Redesigning a nanobody against a HicB family antitoxin

A methionine lies on the face of a helix, with a valine and a phenylalanine one turn behind it and a pair of acidic residues one turn ahead. That greasy patch, together with the strand beside it, is our site. The target is a type II toxin-antitoxin system HicB family antitoxin from an Omnitrophica bacterium, and the binder is a nanobody.

Target sequence: MPNTIEIDGFEAAINYDSDLKMFRGEFLGMNGGVDFYARDSEDLEKEALLSLKVFFQMCQEDGVKPQKTD

Starting nanobody: QVQLQESGGGLVQPGGSLRLSCAASGSISRFDAMGWYRQAPGKQRELVAAIVGEGGIIYADSVKGRFTISRDNAKNTVYLQMNSLKPEDTAVYYCTARNLGLNVVYWGQGTQVTVSS

Modelled complex:
């Protein structure tokens, strides 16, 4: 079971929250905090893509780079 | 149409707290995300926080640990709890709601937050 997964070329760290009974992911190296939740592994990618897309849209609207640079 | 109504802004001393609310009304559909931006006079608008999907959260680094976003799904309402406020947090705070499938972002009229002695 990997501790990280790759979503659309970006890495996310995955943990299971036993209190919520949900997986929680957090994207690494972003210019802000970006996390997502899913009840099972089938929904992880869907929720991750949703959070990533929203974050990129918000950064684009602000003229901010979504990833922390080099 | 969708209308967003912000409330809870005001004047507060440094170190204080405020809680902003944003209620969505009109032709209500479920949103992929709701969140907050802010803009100070003469500055570029910046993201503050958003809540996405099944509860994913986005925060700007500048507010991490001080601001908490939450949502009441039954009321189509999002909240921003702002603690440890600083003069740099002074801005008009705008609520947003996003529907990615329609490629639409809805904006509120804004609520003023002023942090000053």
């Amino acid at each position: 079971m990997p501790n990280t997964i790759e979503i659309d070329g970006f890495e996310a760290a995955i943990n299971y929250d036993s209190d919520l009974k949900m997986f929680r992911g957090e994207f690494l190296g972003m210019n802000g905090g970006v996390d997502f939740y899913a009840r099972d592994s089938e929904d992880l990618e869907k929720e991750a893509l949703l959070s990533l897309k929203v974050f990129f849209q918000m950064c684009q609207e602000d003229g901010v780079k979504p990833q922390k640079t080099d | 149409q969708v209308q967003l109504q912000e409330s809870g802004g005001g004047l507060v001393q440094p170190g204080g707290s405020l809680r902003l609310s944003c209620a969505a009304s009109g032709s209500i559909s479920r949103f992929d995300a709701m969140g907050w931006y802010r803009q100070a006079p003469g500055k570029q608008r910046e993201l503050v926080a958003a809540i996405v999907g099944e509860g994913g959260i986005i925060y700007a680094d500048s507010v991490k640990g001080r601001f908490t976003i939450s949502r009441d799904n039954a009321k189509n309402t999002v909240y921003l709890q702002m603690n440890s406020l600083k003069p740099e947090d002074t801005a008009v705070y705008y609520c947003t709601a996003r529907n990615l499938g329609l490629n639409v972002v809805y904006w509120g009229q804004g609520t003023q937050v002023t942090v000053s002695s």

Numbering runs sequentially along each chain, without an antibody scheme. Every structure and outcome here is a computer's prediction of the interface, and none is a measurement.

The methionine is the target's Met58, and at the start the binder's Tyr37, Leu47 and Ala50 rest against it. The binder's CDR2 pairs backbone to backbone with the target strand at Gly33 and Asp35, while CDR3 lies against the helix. We compare each mutant with the best design so far, which we call the reference. All mutations are in the binder.

1. We begin in CDR2 with glycine 56 to lysine, and the mutant ranks far worse. The glycine only grazes the target's Asp35, Phe36, Tyr37 and Ser51. With lysine there is no reliable docked structure to inspect, but a long, charged side chain plausibly does not fit between strand and helix.

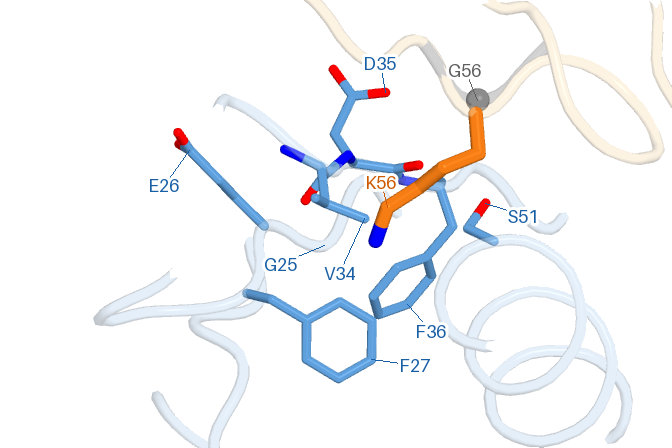
Glycine 56 to lysine, overlaid on the earlier pose near the target's Asp35, Phe36 and Ser51, with the old side chain gray, the new one orange and target residues blue. Here and below, any dashes link polar atoms that lie close in one sampled model; the text goes by what most predictions agree on, which may be fewer bonds.

2. Glycine 56 to aspartate also ranks far worse. Unlike glycine, aspartate fills the space against the target's Phe36, Glu47 and Ser51, and it hydrogen bonds to the backbone of the target's Tyr37. But it brings a negative charge up to Glu47, and that repulsion probably outweighs the new contacts.

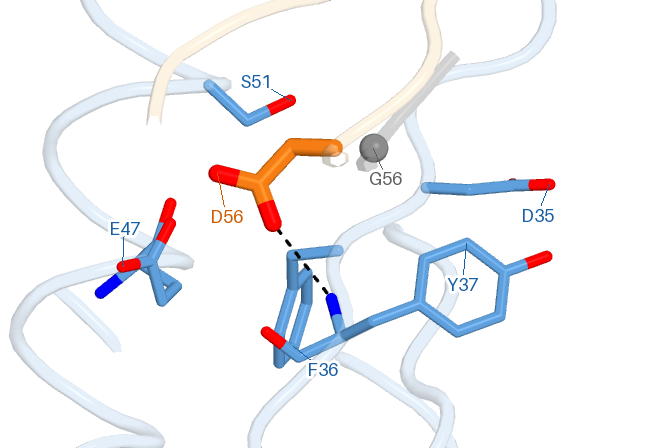
Glycine 56 to aspartate, with the target's Phe36, Tyr37, Glu47 and Ser51.

3. Further along CDR2, tyrosine 59 to threonine leaves the ranking about the same. Either residue bonds through its backbone to the target's Gly33, so the tyrosine ring seems to add little. We keep the starting design.

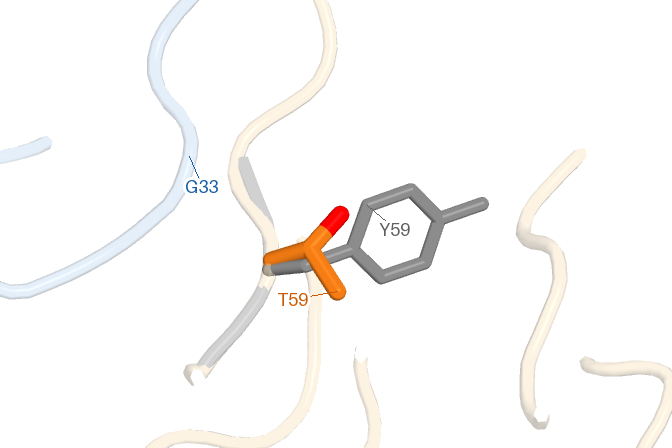
Tyrosine 59 to threonine, beside the target's Gly33.

4. Isoleucine 57 to proline, together with leucine 100 to alanine, ranks far worse. No convincing complex emerges. In the reference, the binder's Ile57 bonds through its backbone to the target's Asp35, and proline has no amide hydrogen to donate. In CDR3, Leu100 covers the target's Leu50, Lys53 and Val54, a surface that alanine is probably too short to span. Either change could be responsible.

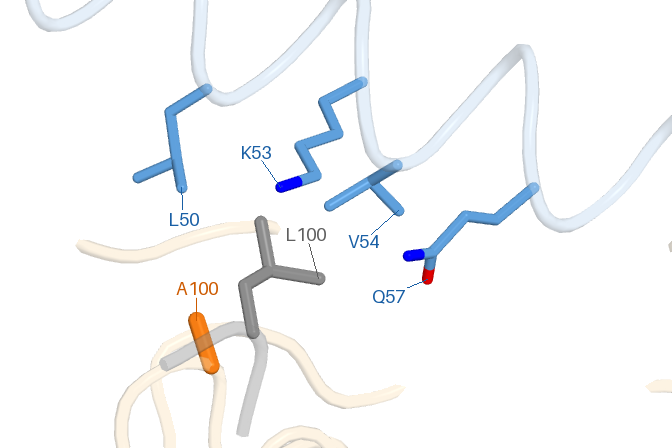
Leucine 100 to alanine, overlaid on the earlier pose near the target's Leu50, Lys53 and Val54.

5. With isoleucine 57 to tyrosine and isoleucine 58 to tyrosine, the design ranks worse. The binder's Tyr57 keeps the strand pairing and touches the target's Tyr37. Its Tyr58 retains the target's Val34 and Phe55, but leaves Val54 and reaches toward Asn31 and Gly32. Other packing on the helix also goes, so the added bulk may be displacing the binder.

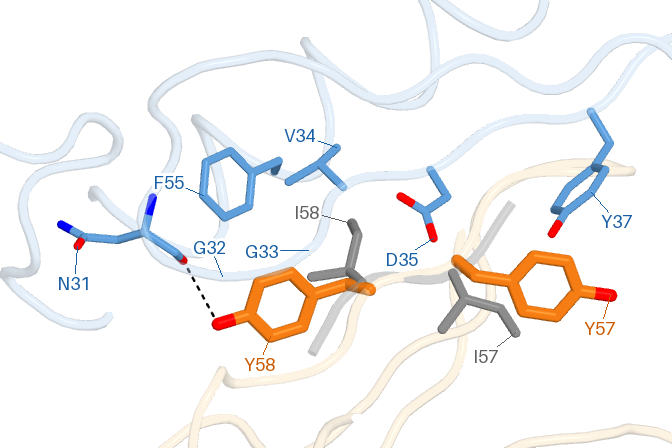
Isoleucines 57 and 58 to tyrosine, with the target's Asn31, Val34, Asp35, Tyr37 and Phe55.

6. Isoleucine 58 to leucine, paired with arginine 98 to isoleucine, ranks far worse. Leucine meets the same target residues as before: Val34, Val54 and Phe55. In CDR3, Ile98 trades the arginine's hydrogen bond to the target's Gln57 and salt bridge to Glu61 for nonpolar contact with Gln57 and Met58. The lost charge pair is the likelier culprit, though this mutant cannot separate the mutations.

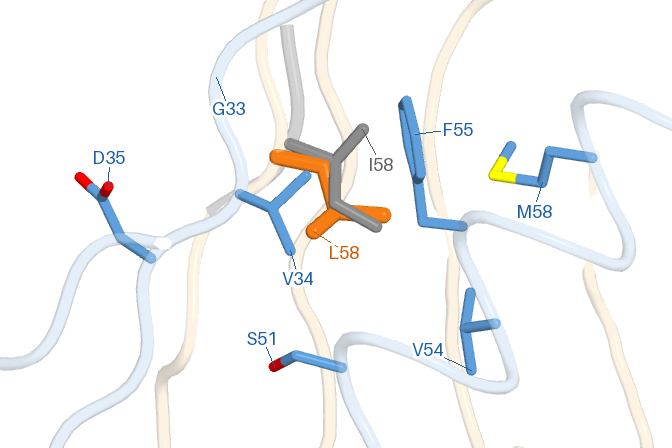
Isoleucine 58 to leucine, among the target's Val34, Val54 and Phe55.

7. Glycine 56 to asparagine, with tyrosine 59 to leucine, ranks better. Asparagine lies against the target's Phe36 and hydrogen bonds to its Glu47, Ser51 and Tyr37 backbone. It is about the size of aspartate, but neutral, and can donate to the carboxylate that aspartate would repel. Leucine keeps the backbone bond to the target's Gly33. Both mutations enter the new reference.

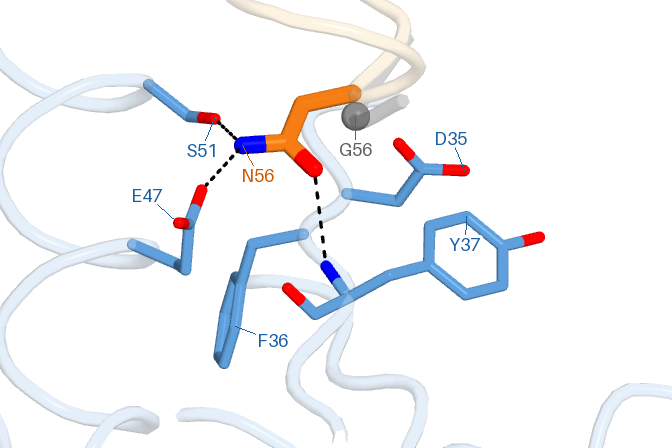
Glycine 56 to asparagine, with the target's Phe36, Tyr37, Glu47 and Ser51.

8. Reversing one of them, leucine 59 to tyrosine, ranks far worse. So the asparagine alone does not account for the gain, and in this setting leucine matters. Its own contacts do not tell us why, since the bond to the target's Gly33 is unchanged. Farther away, the binder's Tyr37 loses the target's Met58 and Glu61 and bonds to Asp62 instead.

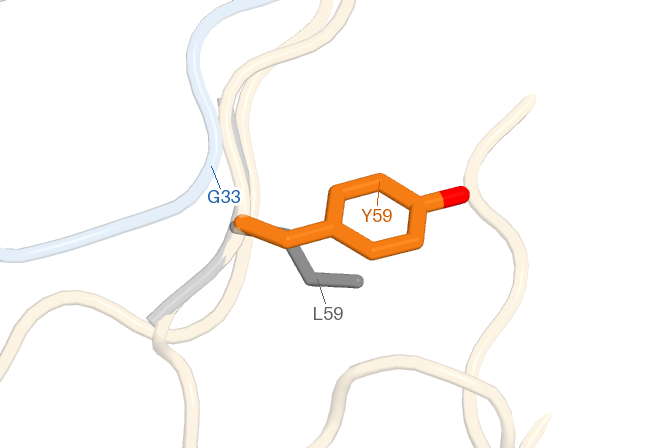
Leucine 59 to tyrosine, beside the target's Gly33.

9. In CDR3, valine 105 to leucine ranks worse. Valine only brushes the target's Glu61, whereas leucine presses against it. A larger hydrocarbon may be a poor neighbor for a carboxylate, and the binder's Tyr37 also loses a bond to the backbone of the target's Met58.

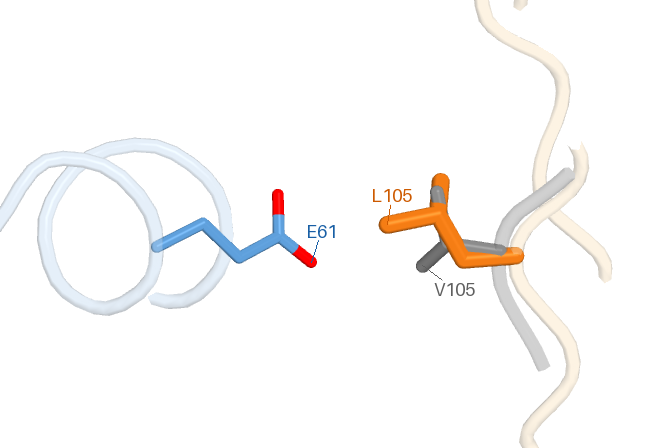
Valine 105 to leucine, next to the target's Glu61.

10. Arginine 98 to methionine gives a mutant that ranks worse. The reference arginine lies on the target's Met58 and forms a salt bridge with Glu61, while methionine just touches Gln57. Here the change stands alone, and it suggests that this acidic end of the helix favors a positive partner.

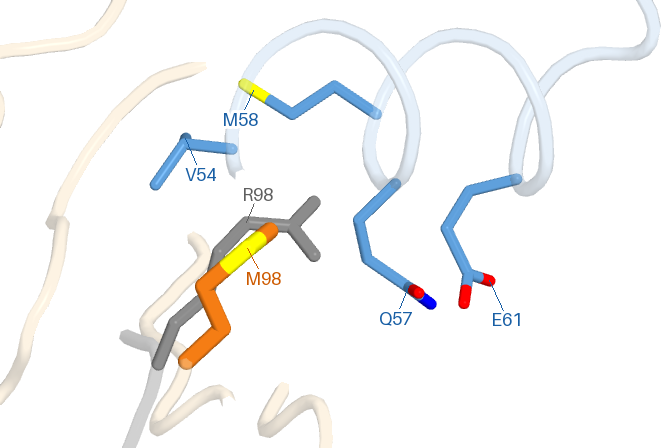
Arginine 98 to methionine, with the target's Gln57, Met58 and Glu61.

11. Back in CDR2, glycine 55 to tyrosine plus isoleucine 57 to lysine ranks better. Where glycine hardly reached the target, the ring now lies on its Leu20, Met22 and Tyr37, a largely nonpolar surface well suited to an aromatic. Lysine keeps the backbone bonds to the target's Asp35 without forming a salt bridge. The ring is the more visible gain, but the mutations arrive together, and we carry both into the reference.

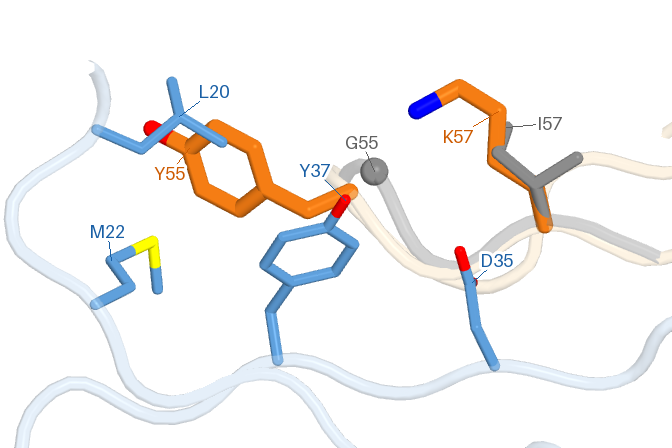
Glycine 55 to tyrosine and isoleucine 57 to lysine, with the target's Leu20, Met22, Asp35 and Tyr37.

12. The combination of asparagine 56 to glutamate and leucine 59 to phenylalanine ranks far worse. Glutamate touches the target's Asp35 and Phe36, but gives up the asparagine's hydrogen bonds and puts a negative charge near Glu47. That echoes the aspartate mutant, although phenylalanine, which shows only the usual bond to the target's Gly33, may share the blame.

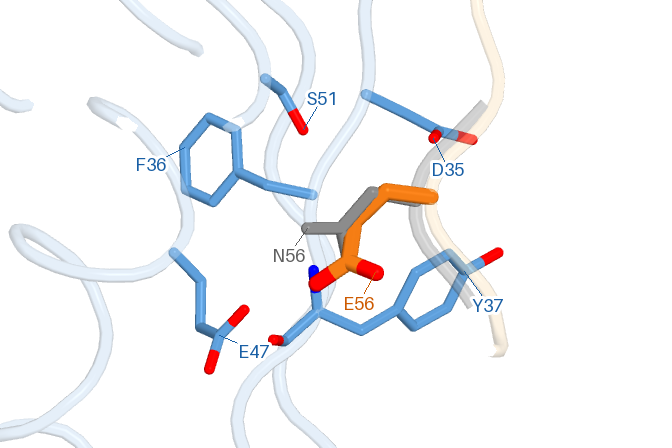
Asparagine 56 to glutamate, with the target's Asp35, Phe36 and Glu47.

13. Asparagine 56 to glycine, alongside lysine 57 to threonine, ranks worse. Threonine adds a side-chain hydrogen bond to the target's Asp35, while glycine gives up the contacts with its Phe36, Tyr37 and Glu47. The emptied space plausibly costs more than the new bond returns.

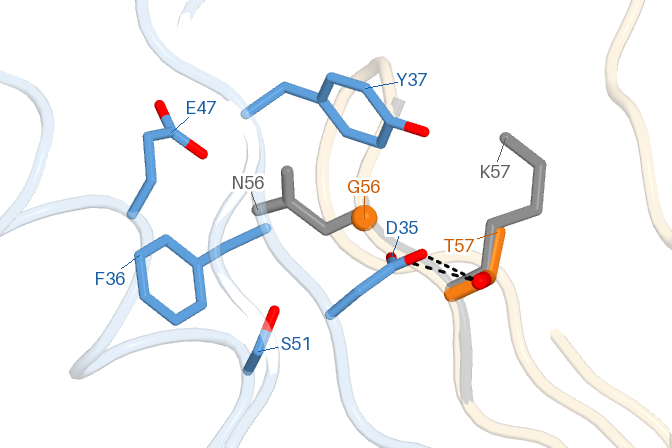
Asparagine 56 to glycine and lysine 57 to threonine, with the target's Asp35, Phe36, Tyr37 and Glu47.

14. Lysine 57 to methionine ranks level with the reference. The backbone bonds to the target's Asp35 persist, so the positive charge appears dispensable even beside an acid. Lysine stays.

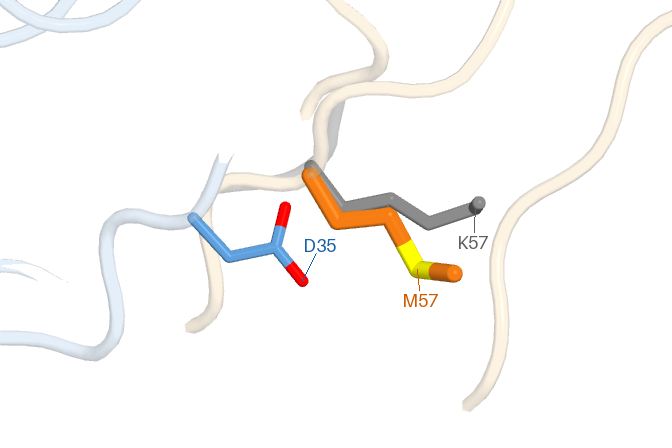
Lysine 57 to methionine, beside the target's Asp35.

15. Leucine 59 to tryptophan ranks better. The backbone bond to the target's Gly33 remains, and the indole now spreads over Glu26, Gly33 and Asp35. Because glycine has no side chain, it plausibly leaves room for a broad, flat ring. Elsewhere, the binder's Asn56 regains a bond to the target's Ser51 and its Asn103 reaches Gln57, although its Arg45 loses a salt bridge to Asp62. This is our new reference.

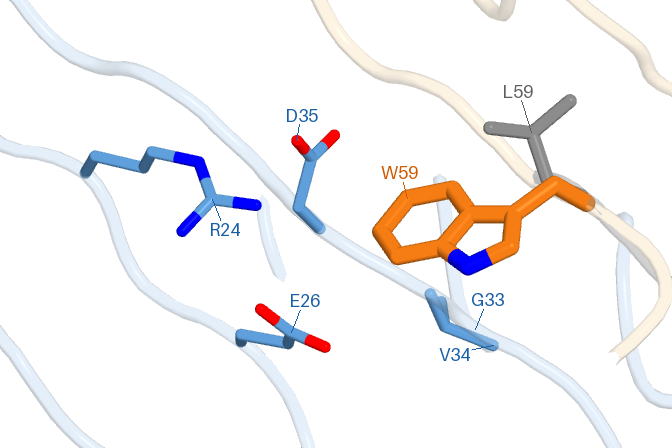
Leucine 59 to tryptophan, with the target's Glu26, Gly33 and Asp35.

16. With tryptophan 59 to tyrosine, the mutant ranks worse. Tyrosine holds the backbone bond but loses the packing across the target's Glu26, Gly33 and Asp35. Being aromatic is apparently not enough, and the indole's size and shape seem to count.

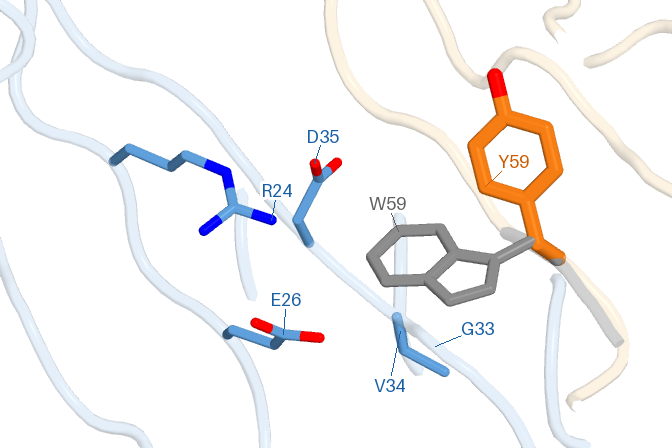
Tryptophan 59 to tyrosine, with the target's Glu26, Gly33 and Asp35.

17. Asparagine 56 to glycine together with tryptophan 59 to tyrosine ranks worse. These starting residues give up both the hydrogen bonds around the target's Glu47 and Ser51 and the indole's cover over the strand. Since tyrosine alone already costs ground, we cannot assign the glycine's share.

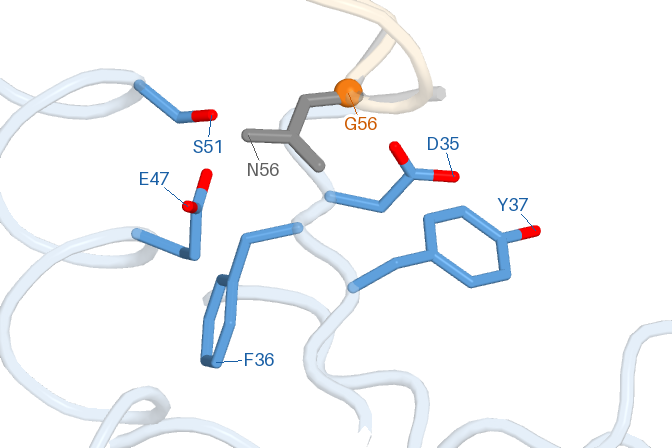
Asparagine 56 to glycine, with the target's Phe36, Tyr37, Glu47 and Ser51.

18. Tyrosine 55 to glutamate, combined with isoleucine 58 to threonine, ranks worse. Glutamate still touches the target's Tyr37 but loses Met22. Threonine keeps the target's Phe55 and swaps Val54 for Val34. Each mutation puts a smaller, more polar group on a greasy surface, and either could explain the drop.

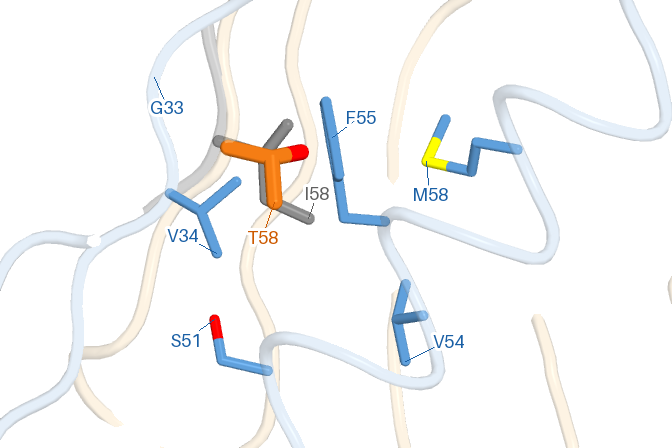
Isoleucine 58 to threonine, among the target's Val34, Val54 and Phe55.

19. Lysine 57 to methionine, now with tryptophan at 59, makes no real difference to the ranking. The backbone bonds to the target's Asp35 are again intact, which fits a position that works mainly through its main chain. The reference keeps its lysine.

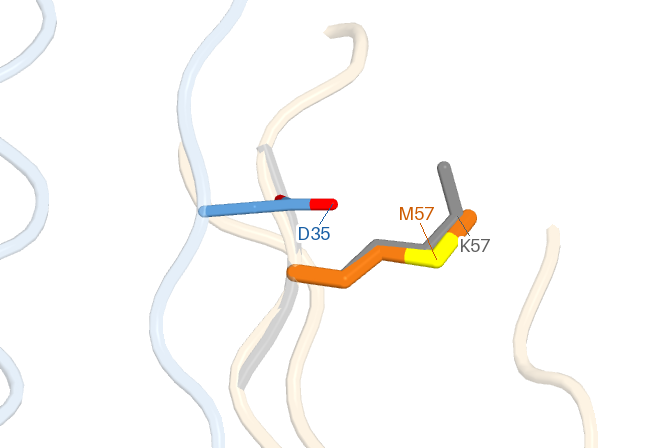
Lysine 57 to methionine, with the target's Asp35.

The best design overall is therefore mutant 15, which ranks far better than the start and has a confidently predicted interface. Its changes all lie in CDR2: glycine 55 to tyrosine, glycine 56 to asparagine, isoleucine 57 to lysine and tyrosine 59 to tryptophan.

Final nanobody: QVQLQESGGGLVQPGGSLRLSCAASGSISRFDAMGWYRQAPGKQRELVAAIVGEYNKIWADSVKGRFTISRDNAKNTVYLQMNSLKPEDTAVYYCTARNLGLNVVYWGQGTQVTVSS

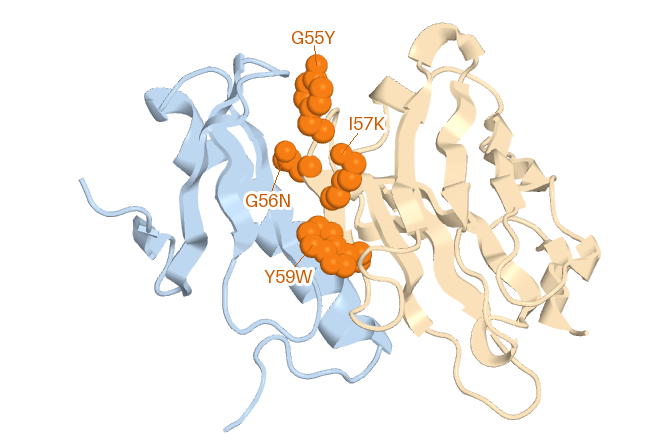
The whole final complex, with the target pale blue, the binder pale orange and the side chains that differ from the start as orange spheres.

So what does this target want? Along its strand, the predictions favor a CDR2 that pairs with the backbone of Gly33 and Asp35. At binder position 59 they favor tryptophan lying across that strand, while position 57 accepts lysine or methionine as long as the pairing holds. They also favor tyrosine at 55 against the target's Met22 and Tyr37, and a small neutral amide at 56 bonding to Glu47 and Ser51, though each of these enters with a partner mutation.

Along the helix, the favored designs keep the binder's nonpolar Ile58 and Leu100 around the target's Val54, and its Leu47 on Met58. They keep the binder's Arg98 in a salt bridge with the target's Glu61.

The predictions argue against a charge of either sign at binder position 56, a neutral replacement for Arg98, leucine at 105 and a return to tyrosine at 59. Proline at 57, alanine at 100 and substitutions of Ile58 appear only in double mutants that rank worse, so they call for caution. Above all, the computed complexes favor CDR2 side chains that match the shape and charge of the surface while leaving the strand pairing intact.